The target was a DKNYY family protein from Bacteroidota.

Target sequence: MKDFGNGFTLVDKSIYRYDSETFTSLKKVIDYDSFELVEAYKDKTFYFKDRNRVYVTSYMCTPSVIEGANPKTFKVIDTEEGIGFDGNNYYWYQETLPYDYSKAEKYNEYYVRVGQQVFFFTIFVDGADADTFSIIWQNIARDKDSLFFKGVKEPLVDIDTFKMVPGCFDDFHLDQSHTYYAANKDNVYFINTISRGLKKLSGVKPAEFSVKIVDERLYGLTPKGYYYFGIKKKGDIPQ

Starting minibinder sequence: GIKVFVEPDGVRIFTAEGFQPNAPTKFDEEKNTYTAYVPDKGERYAVKVAFKRGKPTVSIEEVEDQ

Predicted structure:
């Protein structure tokens, strides 16, 4: 039995994470004598290599080969973002980065600047002005003219006064599925940062809107009722 | 194949066509479930990521064209 760490073990030609077999689709490909864990990224994603190949896996997906990566030189050079480098190319998960990561300047964990270009992970953010680009919240950003949400310009949102409504959760919240409220001078929006949800709340005036967390649930409040997950409800919030 | 990574900061989906930056695109508030429709080797798949007490589960199912 060989122990790779992070719950990964090798028994004969079967690889396990704790008590579950993994790498089953790659059993005929792996060079078991040289197979090793390179790095664990966020305790859920793992880079492996052998003398022939580089691999990436997690507990919820089938492992994949990182095609073209050189296992002799491959290392993880940014453990916060999960960036690999083999001397020729930069890798993110199973993808090759379309830019030189050594010249990238991070705005946060979602967006980077490379010269005059902005990228959302591996995706070029079309229409962004890198000199005025800044983060509003997580994967929501702006430049001098526009809102960007998961790397996509939202041209119908007046950015001039756009901000998150105070009182939402400060970080990721498992039971509220990355949901928030934001507002500009005219409108209130329900936001879901996973689905790129941006729902204008019809008839809601920003000056009369606030949020409240009760029993780990995020509610929007108006004089005429309340909102839960951006859906209008009558009466008072549940206690 | 289709690979789904659920990170603290979001859900990442990769297919034979590459990274799917817009996925997921649907949220079911009653089930706390996200759905993405993604291509993989020319076929269409529904990927569902459900969160229950902070624990994600993932299902992948081939679907007919819309």
């Amino acid at each position: 039995m060989k122990d790779f760490g992070n719950g990964f073990t090798l028994v004969d030609k079967s690889i396990y994470r704790y008590d579950s077999e993994t790498f089953t689709s790659l059993k005929k490909v792996i060079d078991y004598d040289s197979f090793e864990l390179v790095e664990a990224y966020k305790d859920k994603t793992f880079y492996f290599k052998d003398r022939n190949r580089v691999y990436v896996t997690s507990y919820m997906c089938t492992p994949s080969v990182i095609e073209g990566a050189n296992p002799k030189t491959f290392k993880v050079i940014d453990t916060e973002e999960g960036i690999g480098f083999d001397g020729n190319n930069y890798y993110w998960y199973q993808e090759t980065l379309p830019y030189d990561y050594s010249k990238a300047e991070k705005y946060n964990e979602y967006y980077v600047r490379v010269g005059q270009q902005v990228f959302f992970f591996t995706i070029f953010v079309d229409g962004a002005d890198a000199d005025t680009f800044s983060i509003i919240w997580q994967n929501i950003a702006r430049d001098k003219d526009s809102l960007f949400f998961k790397g996509v310009k939202e041209p119908l949102v007046d950015i001039d006064t756009f901000k998150m409504v105070p009182g939402c959760f400060d970080d990721f919240h498992l039971d509220q599925s990355h949901t928030y409220y934001a507002a500009n001078k005219d409108n209130v929006y329900f936001i879901n940062t996973i689905s790129r949800g941006l729902k204008k709340l019809s008839g809601v005036k920003p000056a009369e809107f606030s949020v409240k967390i009760v029993d780990e649930r995020l509610y929007g409040l108006t004089p005429k009722g309340y909102y839960y997950f951006g859906i209008k409800k009558k009466g008072d919030i549940p206690q | 194949g289709i690979k789904v990574f659920v990170e603290p900061d979001g859900v990442r989906i990769f297919t034979a066509e590459g990274f799917q930056p817009n996925a997921p695109t649907k949220f079911d508030e009653e089930k706390n479930t996200y759905t993405a429709y993604v291509p993989d080797k020319g076929e269409r798949y529904a990927v569902k990521v459900a969160f229950k007490r902070g624990k994600p589960t993932v299902s992948i199912e081939e679907v007919e064209d819309q």

All structures and binding outcomes described here were predicted by computation, not measured.

Trial 1 made the substitutions D9M, F27N and P56Y in the starting binder, the first reference. Loop residue D9 had lain against target Y110, near the like charge of E109, while the binder's F27 and P56 had touched target F229 and M60, respectively. Predicted binding was greatly reduced. No reliable pose emerged, and the three effects could not be separated.

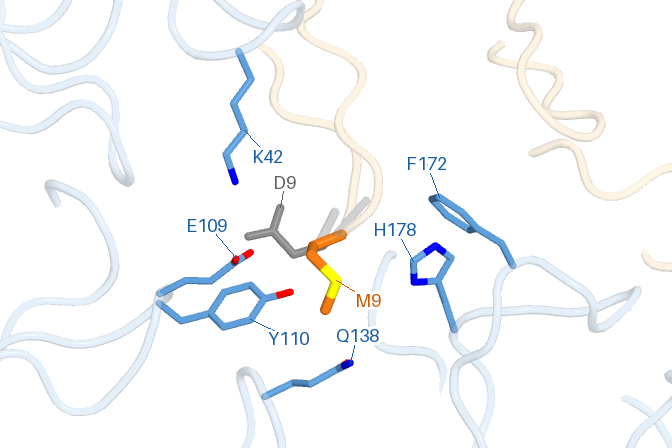
D9M near target E109 and Y110, with the old side chain gray, the new one orange and target residues blue. These views use one predicted model apiece and draw its polar contacts as dashes; the text follows the consensus of the predictions, so the two can differ.

Trial 2 combined N32D and Y34L in binder strand 4. N32 had grazed target L174 and D175, and Y34 had packed against target N192, I194 and S195, hydrogen-bonding to N192. The variant was predicted to bind much worse. The binder shifted, with D32 forming a salt bridge to target R217 and L34 resting on target I194 and F229. The new contacts apparently did not make up for those disturbed.

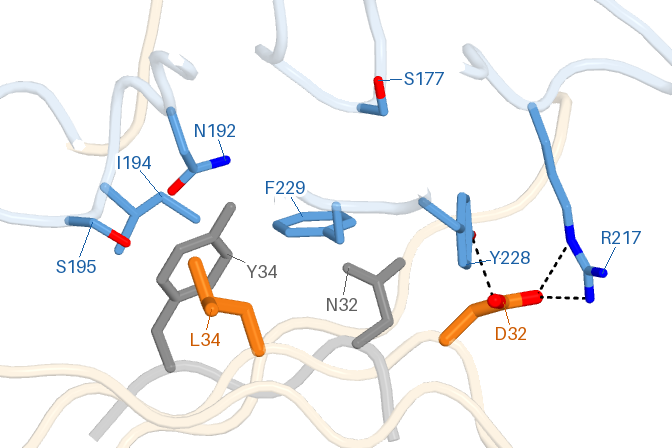
Y34L and N32D with target N192, I194, R217 and F229.

Trial 3 paired D9E, beside target E109 and Y110, with K26R, at a strand 3 position lacking steady target contact. Predicted binding was sharply reduced. The model found no dependable pose. A longer acid may have worsened repulsion from target E109, though neither substitution was tested alone.

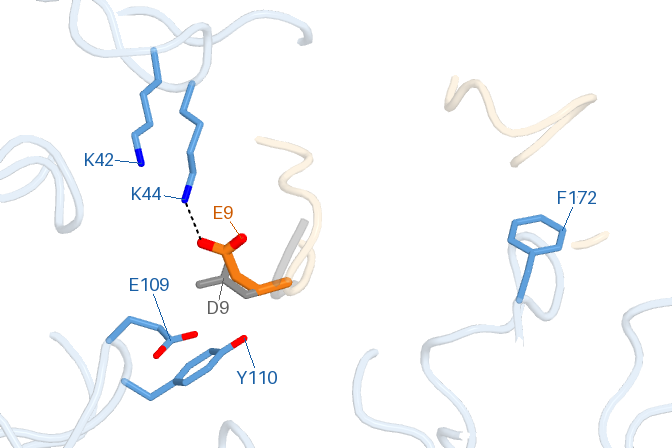
D9E beside target E109 and Y110.

Trial 4 introduced V4M and P8Q. In the binder's first strand, V4 had brushed target M60 and C61, and loop residue P8 had brushed target F172 and H178. This design was predicted to bind far worse and could not be placed with confidence. Such faint contacts did not explain the loss, although proline may have helped shape the loop.

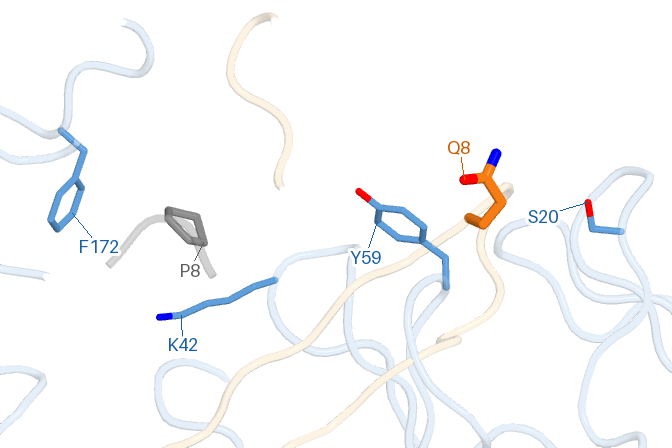
P8Q laid onto the earlier design's pose, near target Y59 and F172.

Trial 5 tested K3S alone. This strand 1 lysine had lain across target C61, T62 and S64, hydrogen-bonding to T62 and the P63 backbone. Predicted binding was improved, and the variant became the reference. Serine hydrogen-bonded to target S64 and Q94, and binder P8 settled against target F172. A small hydroxyl side chain probably suited this polar edge better than a long, flexible cation.

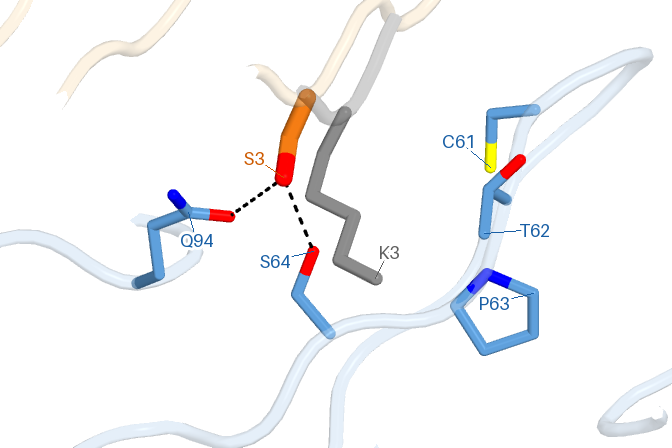
K3S with target C61, T62, S64 and Q94.

Trial 6 made Y34S, replacing the binder tyrosine that had covered target N192, I194 and S195. The result was predicted to bind much worse. Serine scarcely reached target N192 and I194, suggesting that the position needed enough bulk to cover the isoleucine.

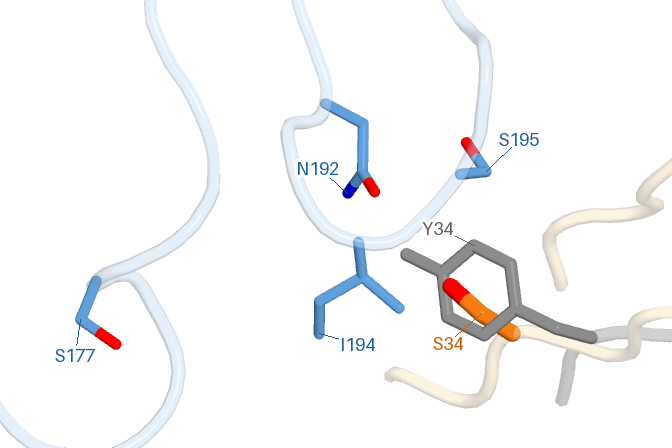
Y34S facing target N192, I194 and S195.

Trial 7 combined R12A and N32K. From binder strand 2, R12 had rested on target W92 and Y93, while N32 had hydrogen-bonded to the backbone of target D175. Predicted binding was greatly reduced, with no credible pose. Alanine would have left the aromatic rings uncovered, but lysine might also have fitted poorly at position 32.

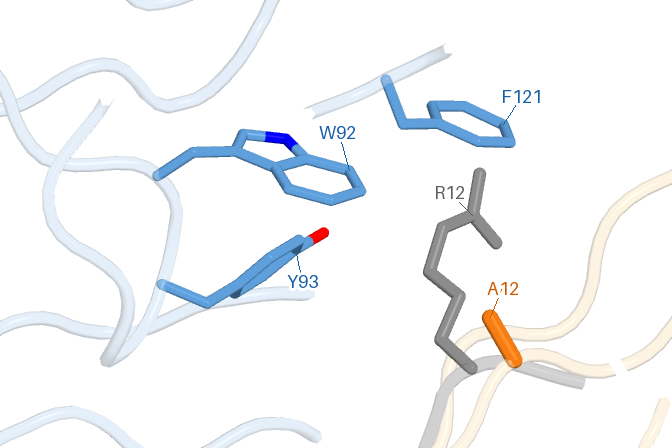
R12A beside target W92, Y93 and F121.

Trial 8 brought together E7D, T25N and R53K. Binder E7 had hydrogen-bonded to target S58 and Y93, T25 had touched target S195, and the R53 backbone had bonded to target D175. The combination was predicted to bind far worse. N25 kept its contact, but D7 and K53 made only glancing ones. Aspartate was perhaps too short to reach the target hydroxyls, though its share of the loss was uncertain.

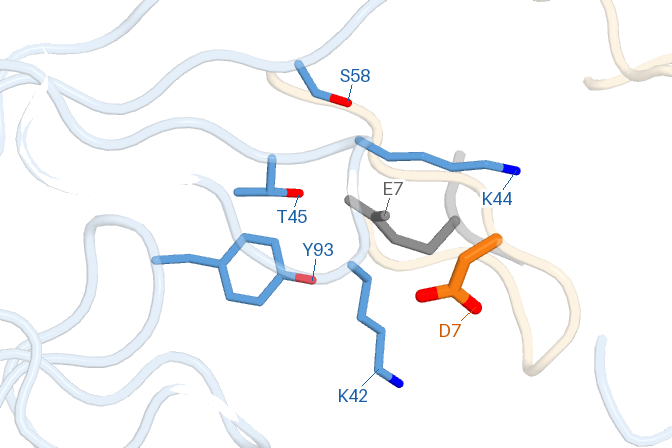
E7D near target S58 and Y93.

Trial 9 paired S3P with E7D, both in binder strand 1. S3 had hydrogen-bonded to target S64 and Q94, and E7 to target S58 and Y93. Predicted binding was reduced. P3 simply rested on target C61, and D7 had no lasting contact. Losing the hydrogen bonds at both positions was a plausible cause.

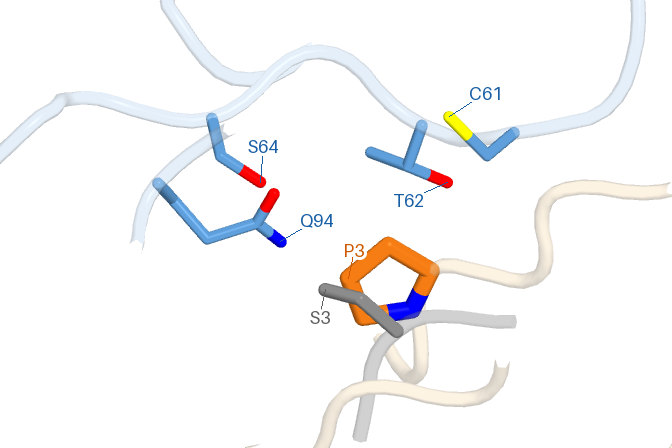
S3P with target C61, S64 and Q94.

Trial 10 made G10S, R12K and T25N. Binder G10 had lightly touched target H178, R12 had lain on target W92 and Y93, and T25 on target S195. The design was predicted to bind better and became the reference. K12 packed against target W92, Y93 and F121, S10 skimmed target Y110 and I194, and N25 stayed on S195. Lysine's flexible hydrocarbon chain may have fitted the aromatic cluster well, but the gain belonged to the set. Binder E7 lost its bond to target S58 here, so that bond seemed dispensable.

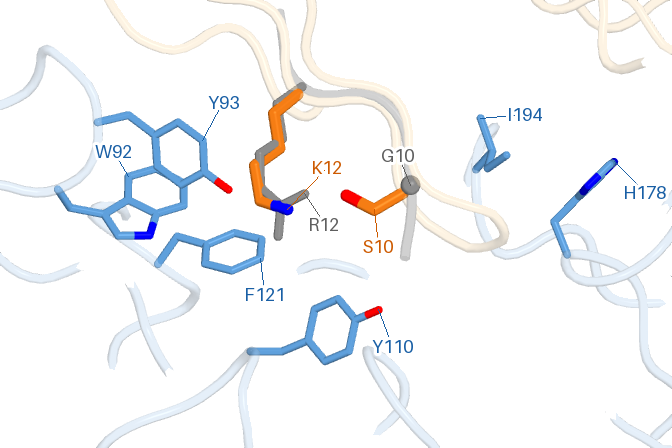
R12K and G10S with target W92, Y93, Y110, F121 and I194.

Trial 11 tested P39E in binder strand 4, where proline had made no steady target contact. Predicted binding was essentially unchanged, and the reference was kept. Glutamate also stayed clear of the target, which probably explained the tolerance.

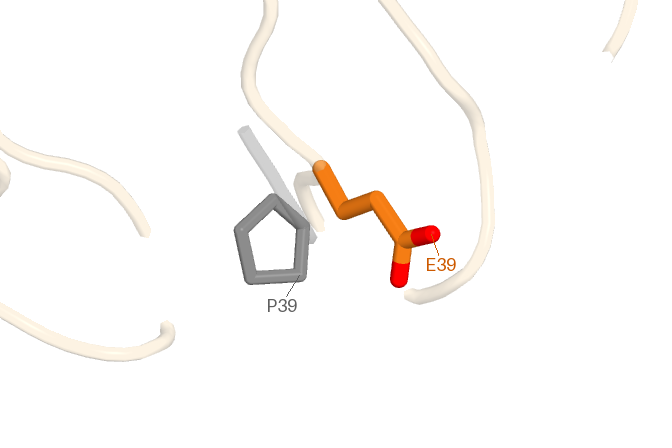
P39E, with no target residue close enough to be drawn.

Trial 12 combined F14N, R53L and P56Y. In binder strand 2, F14 had spanned target W92, Y93, Q94 and E95. R53 had touched target L174 and D175 and formed a salt bridge with E216, and P56 had rested on target M60. Predicted binding was sharply reduced, and no trustworthy pose remained. Asparagine could hardly have replaced the broad phenyl surface, though tyrosine at 56, also present in trial 1, was another suspect.

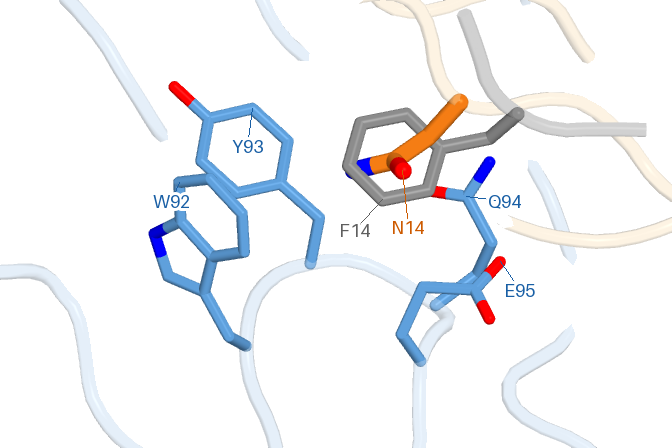
F14N beside target W92, Y93, Q94 and E95.

Trial 13 introduced K12V, G18L and F27E. Binder K12 had covered target W92, Y93 and F121, loop residue G18 had grazed target E95, and F27 had sat among target H178, N192, S195 and F229. The variant was predicted to bind much worse. Its placement was unreliable, but shortening residue 12, restricting the loop or replacing a packed ring with a charge could each have contributed.

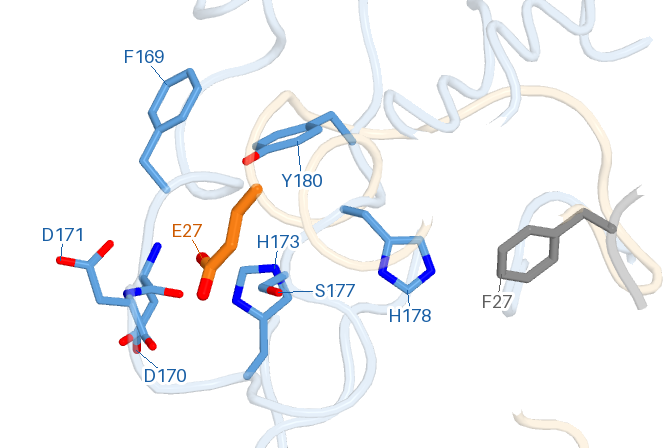
F27E laid onto the earlier design's pose, near target D171, H173 and H178.

Trial 14 paired D9N with F51W. Binder D9 had only skirted target Y110, Q138, S177, T193 and I194, while F51, in strand 5, had packed against target H178 and I194. Predicted binding was improved, making this the new reference. N9 hydrogen-bonded to target Q138, Y180 and T193, and through its backbone to N139, while W51 kept the same partners as phenylalanine. A neutral amide, able both to donate and to accept hydrogen bonds, likely suited this polar pocket, although the larger ring may also have helped.

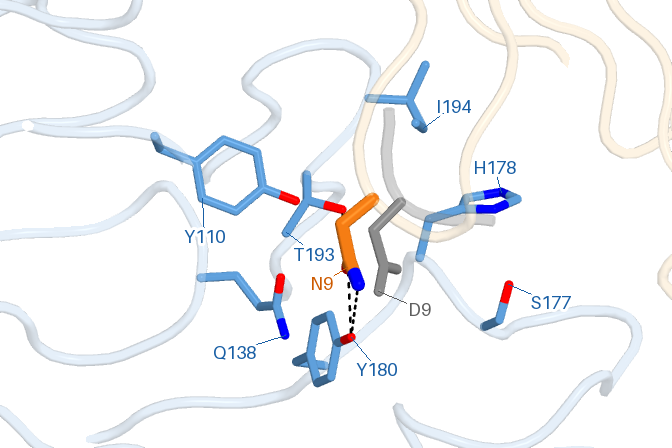
D9N among target Q138, Y180 and T193.

Trial 15 made S10M, F27Y and Y34L. Binder S10 had brushed target Y110, F121 and I194, F27 had contacted target H178, N192, S195 and F229, and Y34 had covered target I194 and S195. Predicted binding was about unchanged, so the reference stayed. M10 reached target Y110, F120, F121 and K150, and Y27 hydrogen-bonded to target H178 as binder N32 lost its bond there. L34 preserved the packing, suggesting that nonpolar bulk could stand in for the ring and that N32D may have mattered more in trial 2.

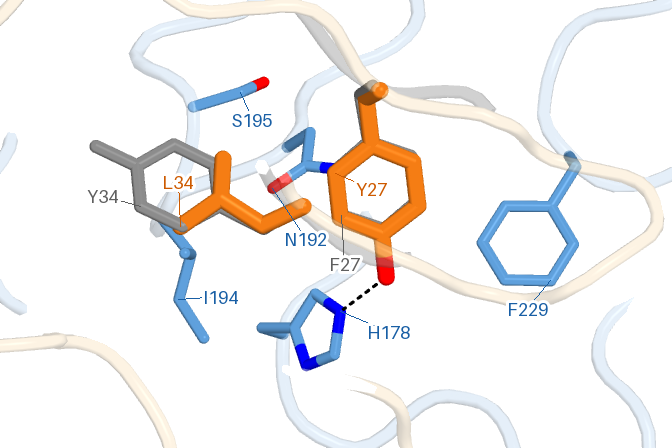
F27Y and Y34L with target H178, I194, S195 and F229.

Trial 16 tested R53L alone, at a binder loop position whose backbone had hydrogen-bonded to target D175. Predicted binding was effectively unchanged, and the substitution was not carried forward. Leucine kept that bond, so the arginine side chain appeared unnecessary in this reference.

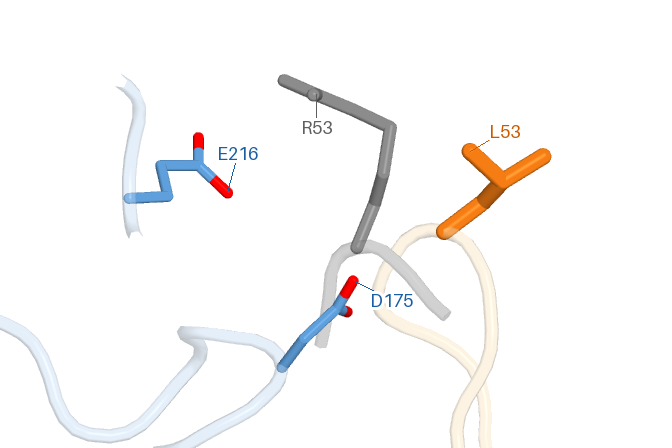
R53L near target D175 and E216.

Trial 17 combined K12Y, N25S and E29D. Binder K12 had lain on target W92, Y93 and F121, N25 on target S195, and loop residue E29 on target F229 and I231. The design was predicted to bind far worse. Y12 retained the aromatic partners, but S25 nearly lost target S195, D29 lost target I231, and binder N9 lost contacts with target N139 and Y180. The shorter side chains may have loosened the interface, or the bulky tyrosine may have displaced the nearby loop.

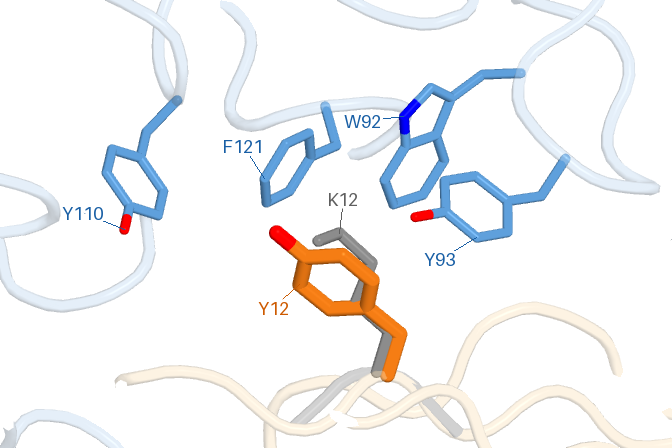
K12Y against target W92, Y93 and F121.

Trial 18 made V4I and G18Y. Binder V4 had only brushed target M60 and C61, and G18 target E95. Predicted binding was greatly reduced, with no convincing pose. The old contacts offered little explanation, but the loop may have needed glycine's flexibility, which trial 13 had also removed.

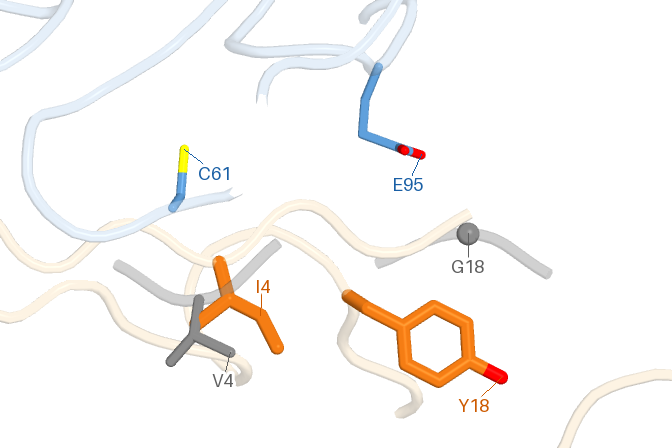
G18Y and V4I laid onto the earlier design's pose, near target C61 and E95.

The best design overall came from trial 14 and carried K3S, D9N, G10S, R12K, T25N and F51W. It was predicted to bind far better than the starting binder, with a confidently modelled interface.

Final sequence: GISVFVEPNSVKIFTAEGFQPNAPNKFDEEKNTYTAYVPDKGERYAVKVAWKRGKPTVSIEEVEDQ

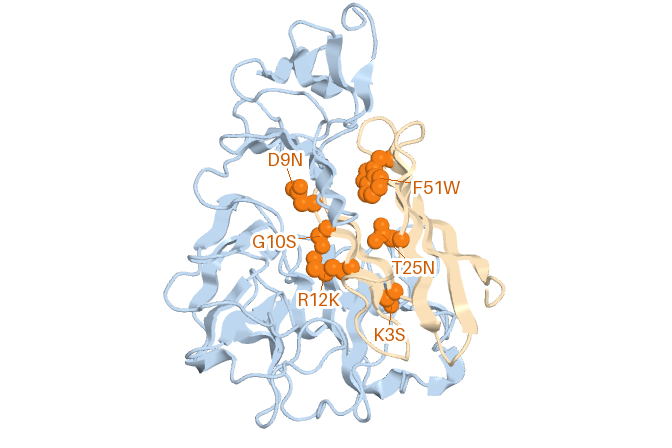
The final complex, with the target pale blue, the binder pale orange and side chains that differ from the start as orange spheres.

The predictions favored a binder that covered two largely nonpolar patches. Target W92, Y93, F121 and I123 were met by phenylalanines at binder positions 5, 14 and 19 and a long, flexible side chain at 12, lysine in the best design. Target H178, I194 and F229 were met by aromatic rings at binder 27 and 51 and a bulky residue at 34, where leucine was tolerated in one combination and serine was not. Around these patches, the predictions favored small, neutral hydrogen-bonding groups: serine at binder 3 for target T62 and S64, and asparagine at binder 9 for target Q138, Y180 and T193. Binder positions 39 and 53 each accepted a very different side chain.

The clearest thing to avoid was shrinking binder residue 34 to serine. On evidence from combined substitutions only, the predictions also disfavored polar replacements for F14 or F27, short or aromatic residues at 12, shortening E7 or E29, charge at 32, tyrosine at 56 and bulk in place of G18.